User: The target is a DUF4440 domain-containing protein from Agromyces.

Target sequence: MDAESIAVLVTGAERRLLEPEVRRDPSALEDLLHESFREIGRSGRMWTRDELIDVMTGPDAVDVQSAVVTGERVELVAPDLALLTYTLDADGMRSRRSSLWRIGDGRPRMLFHQGTPLGPHVG

Starting binder: SQIENVIAEINGYEALIAFVRRFLRELPDGRSPAEEAEAFERAVRLAQGHIRALRRELRRLEREAAQ

Predicted structure:
């Protein structure tokens, strides 16, 4: 698989995780998140895959009505490992995102995710 | 601001490095073949390279803001 195809594959998988029907579906999330997946939250706390799935599909889940992805950059750091960075505007809340994807045999699974807020402009 | 954006990118790469180092240390099976460990170490080196370039850019932006 060439680099352009990997970039399309990884970016597509990332965008699926932003879709409401995927975010509400534990089975779909398990298909996209590696069993060793970790997310680093704002407080620096590290969340496991199962913890994140419970939050995303539970009563405290936050619905996102608008998600705009810009500035994507995909870098192959190894033949089966891709680093994706991008800017997310979710309902006016902007952040810079980093994701590490294991490509595998064409079924990418996310190993790591982190978002850094791009707060309102403070002069 | 441009400065805030650069800082956010640096923070992202630093978080990635921290994750990779912890991931390699805490893998339950203890079987990280040399090839897999090297792949993750390449990810760390790539992130470190980006951080160096971003810190140079940050210093440039800070000097311009001080002029």

Every structure and outcome here reflects a computed prediction of the interface, not a lab result.

The first step puts tryptophan in place of binder Ala15, on helix 1 against target Gln114, and lysine in place of Ala43, on helix 2 against target Val77. True or false: these swaps are predicted to favor binding.

Expert: False; they are predicted to disfavor it strongly. No reliable pose emerges. Both alanines face the target, so crowding is plausible, but neither swap can be blamed alone. The starting binder remains the template, the design each step builds on.

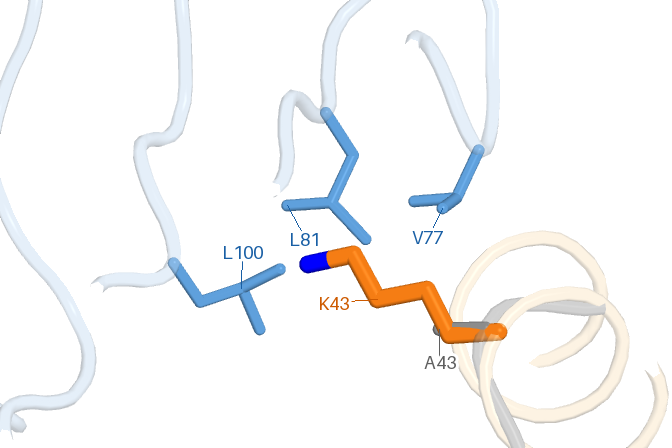
Lysine (orange) in place of Ala43 (gray), overlaid on the earlier pose, with target Val77, Leu81 and Leu100 (blue). Throughout, dashed lines are the polar contacts of just the one model drawn; the text counts only contacts that most of the models share.

User: Next comes leucine in place of both Glu4, which grazes the target around Leu118, and Phe19, which rests on target Arg38, Leu111 and Phe112. What does this do to predicted affinity?

Expert: It leaves it about the same, so the template stays. Leu4 makes no lasting contact, while Leu19 meets target Arg38, Ile40, Met46 and Phe112. Leucine may supply enough nonpolar surface to substitute for the ring.

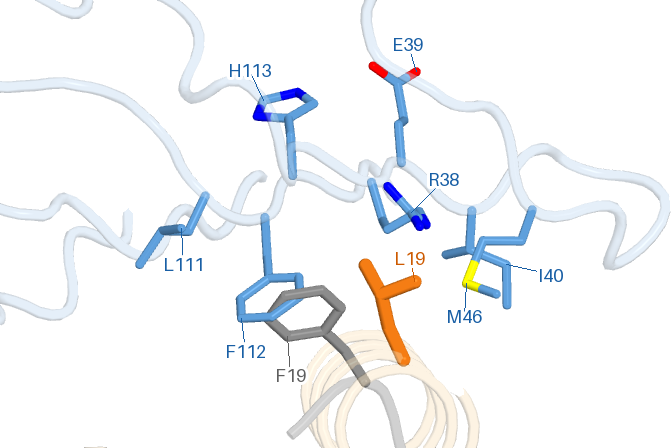
Leucine in place of Phe19, with target Arg38, Ile40, Met46, Leu111 and Phe112.

User: Helix 1 takes tyrosine in place of Glu14, which has no steady partner, glutamate in place of Arg22, which touches target Met46, and tyrosine in place of Phe23, which touches target Ser36 and Leu111. Is predicted binding gained or reduced?

Expert: Gained, and all three swaps enter the template. Tyr23 keeps target Ser36, Tyr14 and Glu22 hold no stable contact, and binder Asn5 now reaches target Leu118. These contacts don't clearly explain the gain.

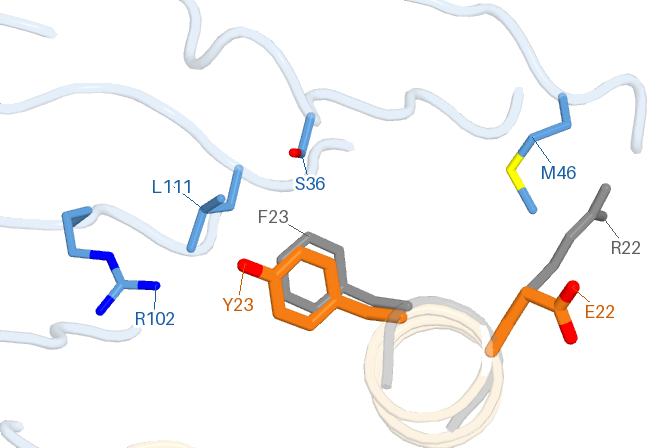
Tyrosine in place of Phe23 and glutamate in place of Arg22, with target Ser36, Met46 and Leu111.

User: On helix 2, Phe40 sits against target Leu81, Leu100 and Leu111. Is tyrosine in its place expected to hurt the interaction?

Expert: Yes, it likely hurts, so Phe40 stays. Tyr40 hydrogen-bonds to target Arg102 but retains only Leu81 among those leucines. Satisfying the hydroxyl may draw the ring off the nonpolar patch.

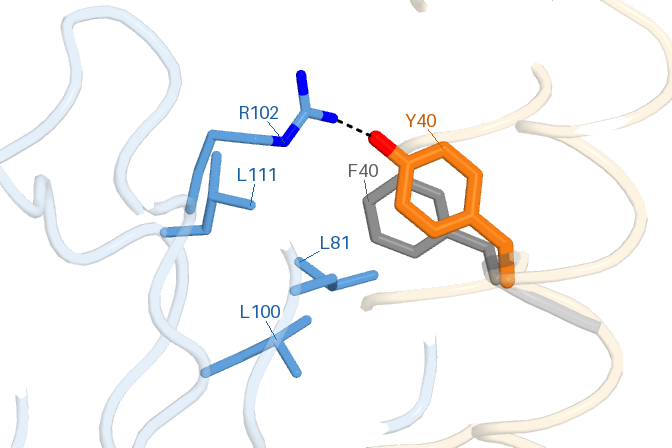
Tyrosine in place of Phe40, with target Leu81, Leu100, Arg102 and Leu111.

User: Now isoleucine replaces Phe19, beside target Arg38, Leu111 and Phe112; glutamate replaces Phe40, on the leucine patch; and tyrosine replaces Leu46, against target Glu75. True or false: modelled binding improves on the template.

Expert: False; it is far worse, and the pose changes. Ile19 loses target Leu111, Glu40 has no steady contact, and Tyr46 lies on target Leu83. A carboxylate probably suits the leucines poorly, though its effect isn't isolated.

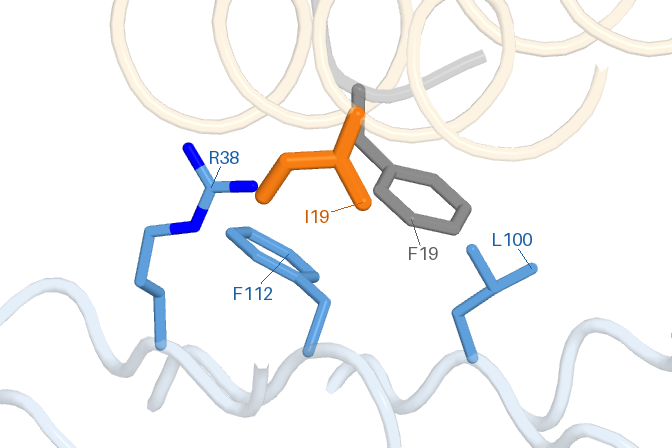
Isoleucine in place of Phe19, the old binder overlaid on the new pose, with target Arg38, Leu100 and Phe112.

User: This step puts leucine in place of Phe40, on the same patch, aspartate in place of Ala43, on target Val77, and tyrosine in place of His50, which hydrogen-bonds to target Arg73 and Glu75. What happens to computed affinity?

Expert: It falls sharply, with no dependable pose to inspect. Burying aspartate's charge against a valine is one possible cause. The template is unchanged.

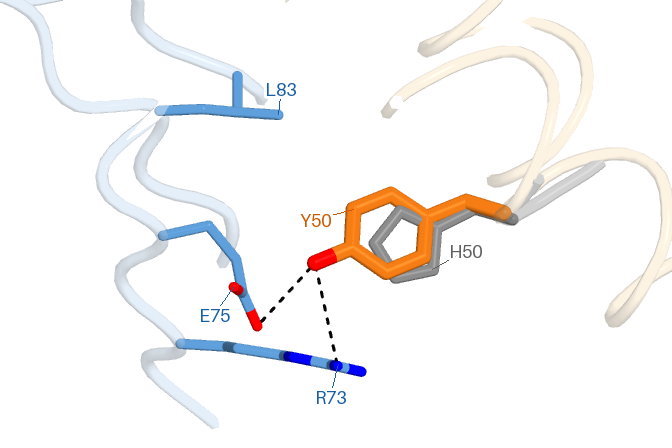
Tyrosine in place of His50, with target Arg73, Glu75 and Leu83.

User: Is predicted binding gained or reduced with just arginine in place of Phe40, over the target's leucines?

Expert: Neither; it's about unchanged, and Phe40 stays. Arg40 finds no steady partner, but in the binder's loop Leu27 gains target Ser36 and Leu111, and Asp29 gains target Arg102. The loop may compensate for the lost ring.

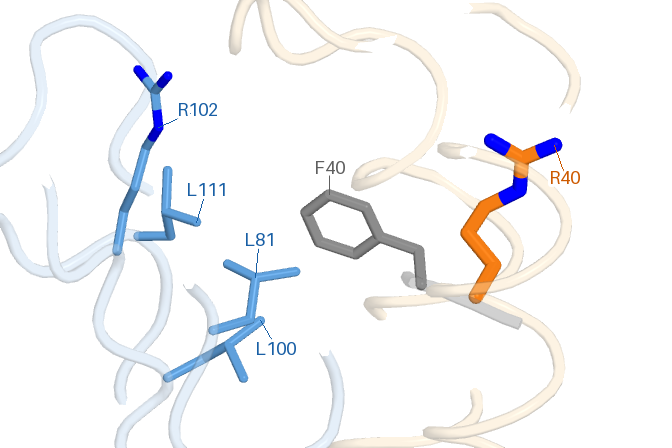
Arginine in place of Phe40, with target Leu81, Leu100, Arg102 and Leu111.

User: Histidine replaces Gly12, which skims target Ser98, Gln114 and Thr116; valine replaces Glu36, salt-bridged to target Arg102; and phenylalanine replaces Ala39, which brushes target Val77, Ala78 and Leu81. Is this predicted to hurt?

Expert: Yes, so none is kept. His12 hydrogen-bonds to target Ser98, Gln114 and Thr116, and Phe39 covers target Ala78 and Leu81. However, the salt bridge goes, and binder Ala8, Ala15 and Leu16 lose some packing. Histidine may wedge helix 1 away from the target's strands.

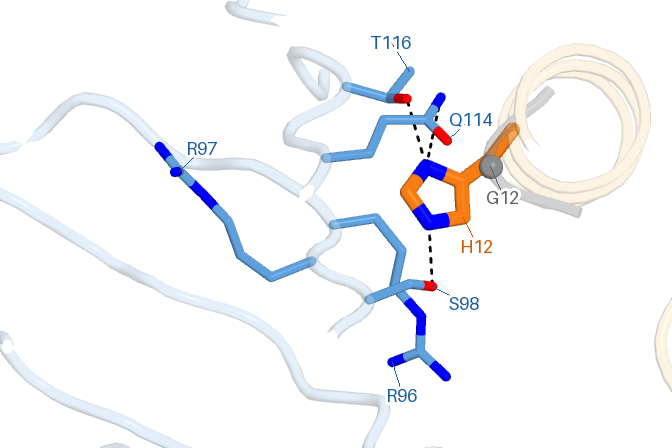
Histidine in place of Gly12, with target Arg96, Ser98, Gln114 and Thr116.

User: Helix 2 takes tyrosine in place of Ala39, near target Ala78, phenylalanine in place of Ala43, on target Val77, and asparagine in place of Leu46, on target Glu75. True or false: the prediction favors this over the template.

Expert: False; predicted binding is much worse, and the binder has no convincing placement. Two rings a helical turn apart may overfill this face, though losing Leu46 could also matter.

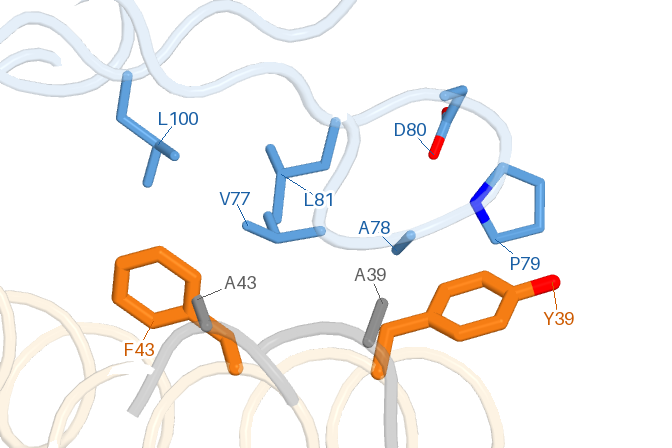
Tyrosine in place of Ala39 and phenylalanine in place of Ala43, with target Val77, Ala78, Leu81 and Leu100.

User: Glu26, at the end of helix 1, hardly reaches target Arg38. What does tryptophan in its place do to expected affinity?

Expert: It reduces it, so Glu26 stays. Trp26 leans on target Ser36 and binder Leu46 picks up target Val77, which leaves the decline unexplained.

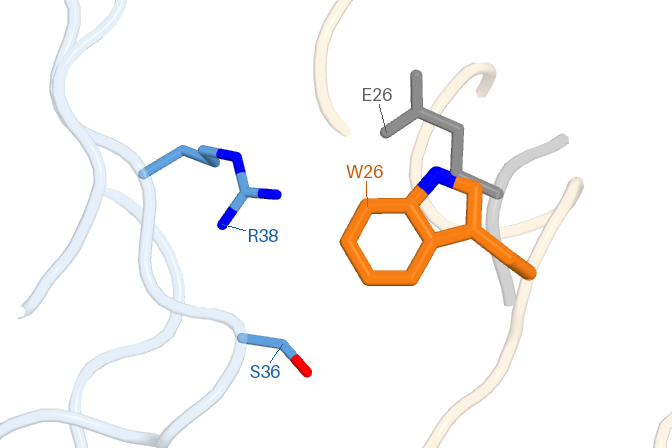
Tryptophan in place of Glu26, with target Ser36 and Arg38.

User: Is modelled binding gained or reduced with threonine alone in place of Gly12, which lightly touches target Ser98, Gln114 and Thr116?

Expert: Reduced, and glycine stays. Thr12 presses on target Ser98, while binder Asn5 loses target Leu118. As with histidine, contact here comes with losses along helix 1, suggesting that glycine lets the helix lie close.

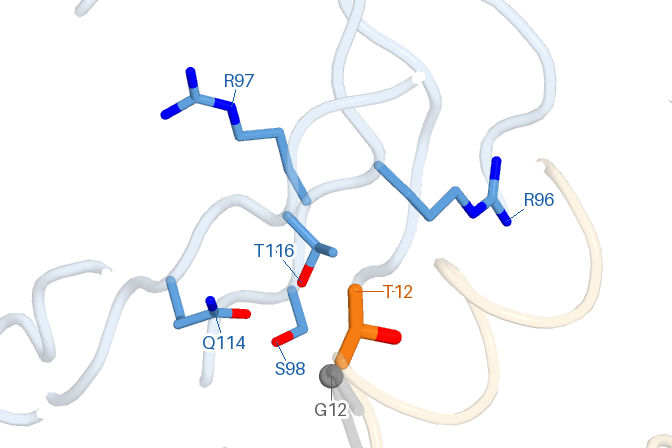
Threonine in place of Gly12, with target Ser98, Gln114 and Thr116.

User: Take asparagine in place of Tyr23, which rests on target Ser36, and threonine in place of Ala39, which grazes target Val77, Ala78 and Leu81. Is the interaction expected to suffer?

Expert: No, it probably stays the same, as does the template. Asn23 only brushes target Arg38, and Thr39 meets target Leu81. New salt bridges, from binder Asp29 to target Arg102 and binder Arg31 to target Asp80, may offset the missing ring.

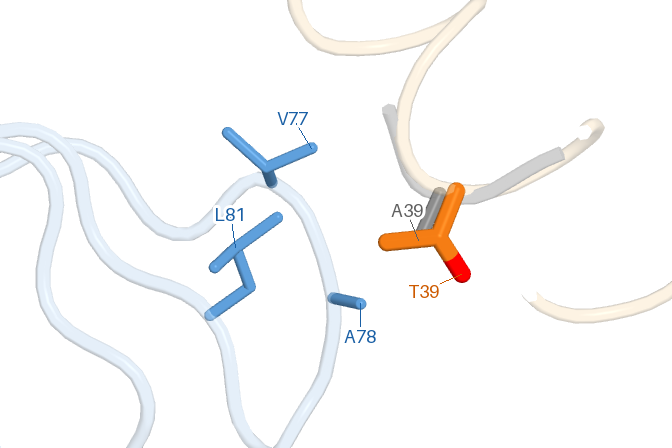
Threonine in place of Ala39, with target Val77, Ala78 and Leu81.

User: Valine replaces Ala8, against target Thr116, and aspartate replaces both Glu36, paired with target Arg102, and Leu46, against target Glu75. True or false: this favors computed binding.

Expert: False; it strongly disfavors it, leaving no trustworthy pose, and the template stands. Asp46 might repel target Glu75, and the shorter Asp36 might miss its partner, but the effects can't be separated.

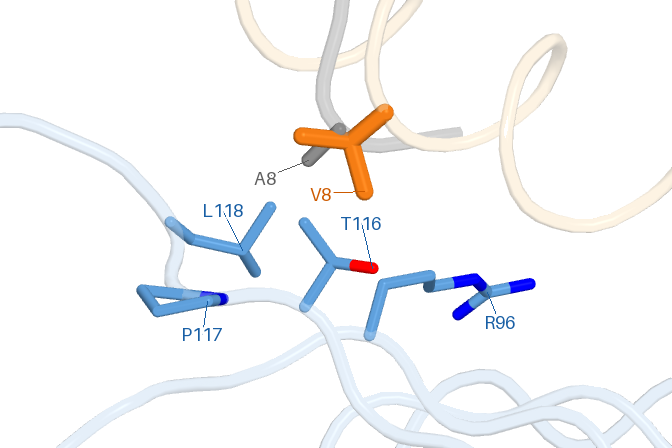
Valine in place of Ala8, with target Arg96, Thr116, Pro117 and Leu118.

User: What happens to predicted affinity with threonine in place of Ala15, on target Gln114, and isoleucine in place of Phe19, on target Arg38, Leu111 and Phe112?

Expert: It drops steeply, so neither is kept. Thr15 touches target Ile40 and Gln114, and Ile19 touches target Ile40, Met46 and Phe112. Binder Arg31 pairs with target Asp80 but nears the like-charged target Arg102. Both new side chains branch beside the backbone, which may fit this helix poorly.

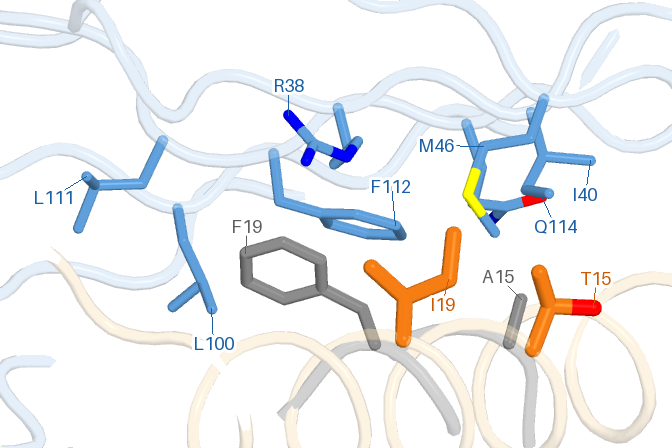
Isoleucine in place of Phe19 and threonine in place of Ala15, with target Ile40, Met46, Phe112 and Gln114.

User: Is computed binding gained or reduced with leucine in place of Ala43, which touches target Val77?

Expert: Gained, and Leu43 joins the template. It keeps target Val77 and extends to target Leu83 and Leu100, although binder Phe40 loses target Leu111. Leucine seems to fill a nonpolar hollow without the charge or rigid bulk of the earlier swaps here.

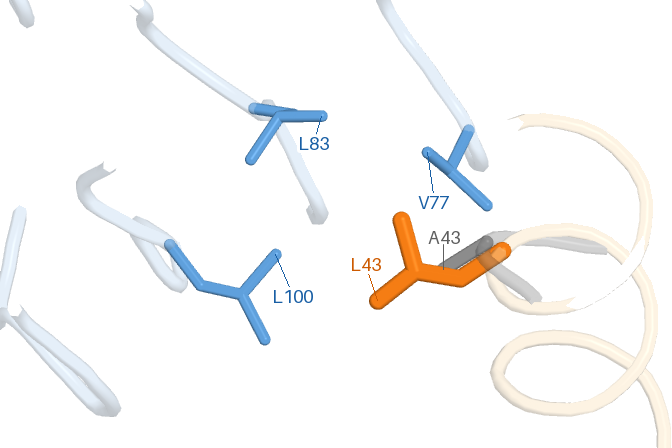
Leucine in place of Ala43, with target Val77, Leu83 and Leu100.

User: Next is glutamate in place of Pro33, which has no regular target contact, and tyrosine in place of His50, hydrogen-bonded to target Arg73 and Glu75. Is that predicted to hurt?

Expert: No, it is expected to help, and both enter the template. Tyr50 lies against target Glu75 and hydrogen-bonds to it, without the bond to target Arg73. Glu33 stays unengaged, and binder Ala15 gains target Phe112. Tyrosine's reach or a change at the start of helix 2 could be responsible.

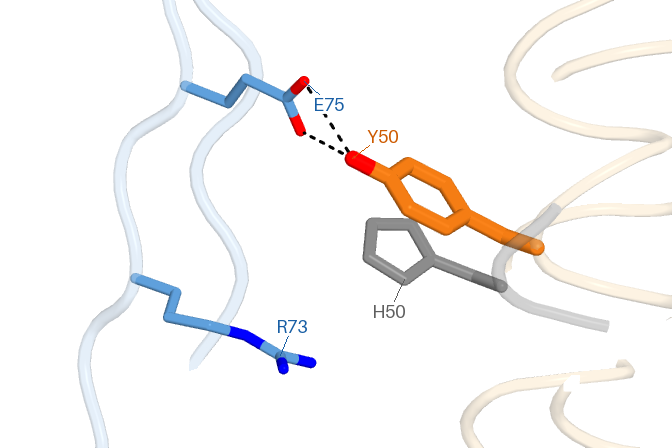
Tyrosine in place of His50, with target Arg73 and Glu75.

User: Asparagine replaces loop residue Leu27, which lacks a steady contact, and arginine replaces Glu36, salt-bridged to target Arg102. True or false: this favors modelled binding.

Expert: True, and both are carried forward. Neither new residue holds on to the target, but the pose shifts: binder Asn5 gains target Pro117, and binder Glu9 settles against target Arg96 and Thr116, while binder Ala8 and Ala15 lose contacts. The benefit may come indirectly from this reseating.

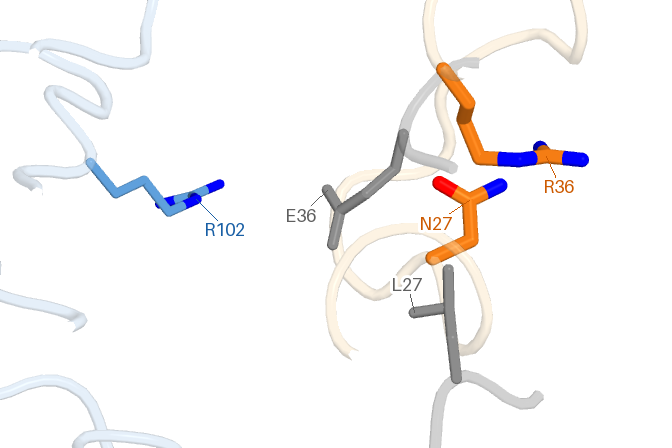
Arginine in place of Glu36 and asparagine in place of Leu27, with target Arg102.

User: What is the predicted effect on affinity of tyrosine in place of Leu16, against target Leu100 and Phe112, plus leucine in place of Ala39, which skims target Val77 and Ala78?

Expert: A reduction, so the template stays. Tyr16 keeps the same partners and Leu39 meets target Leu81, but binder Ala15 loses target Phe112 and binder Arg31 loses target Leu81. The larger side chains may displace their neighbors.

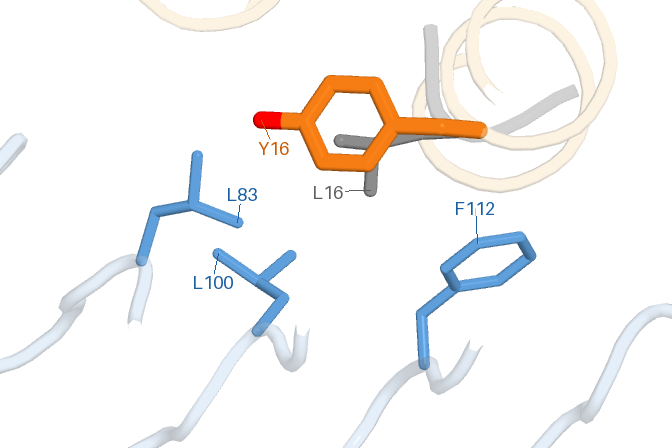
Tyrosine in place of Leu16, with target Leu83, Leu100 and Phe112.

User: Which design is best overall?

Expert: The current template, predicted to bind far better than the start, with a confidently modelled interface. It carries Tyr14, Glu22, Tyr23, Asn27, Glu33, Arg36, Leu43 and Tyr50.

Final binder: SQIENVIAEINGYYALIAFVREYLRENPDGRSEAERAEAFERLVRLAQGYIRALRRELRRLEREAAQ

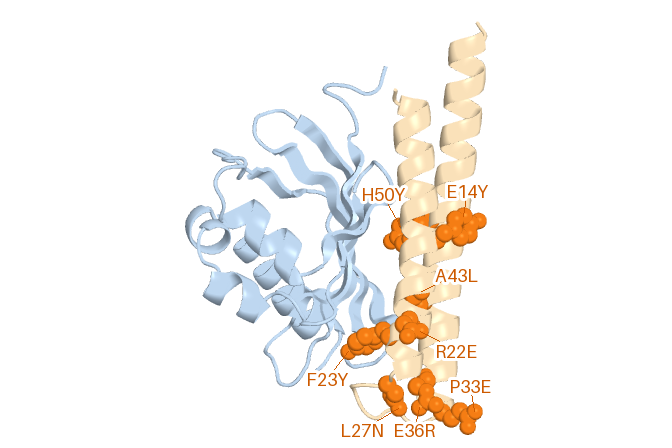
The whole final complex, with the target pale blue, the binder pale orange and side chains that differ from the start as orange spheres.

User: What does this target want from a binder?

Expert: The predictions favor two helices lying close against the target's strands. On helix 1, that means small residues at Gly12 and probably Ala15, with nonpolar Leu16 and Phe19 covering target Leu100, Leu111 and Phe112. Leucine appears tolerated at binder position 19, whereas isoleucine occurs only in much poorer combinations. On helix 2, leucine at position 43, facing target Val77, is the one improvement isolated to a single swap.

Polar contacts border this core. Binder Glu9, Asp29 and Arg31 form salt bridges with target Arg96, Arg102 and Asp80, respectively, and binder Tyr50 hydrogen-bonds to target Glu75 and Thr85. The salt bridge from binder Glu36 appears dispensable.

The predictions disfavor threonine at binder position 12, tryptophan at 26 and tyrosine at 40, although arginine is tolerated there. Combined swaps also caution, less firmly, against charged or aromatic residues at 43, bulky ones at 39, and replacing Leu16 or Leu46. Added contacts seem a poor bargain when they unseat the surrounding helix.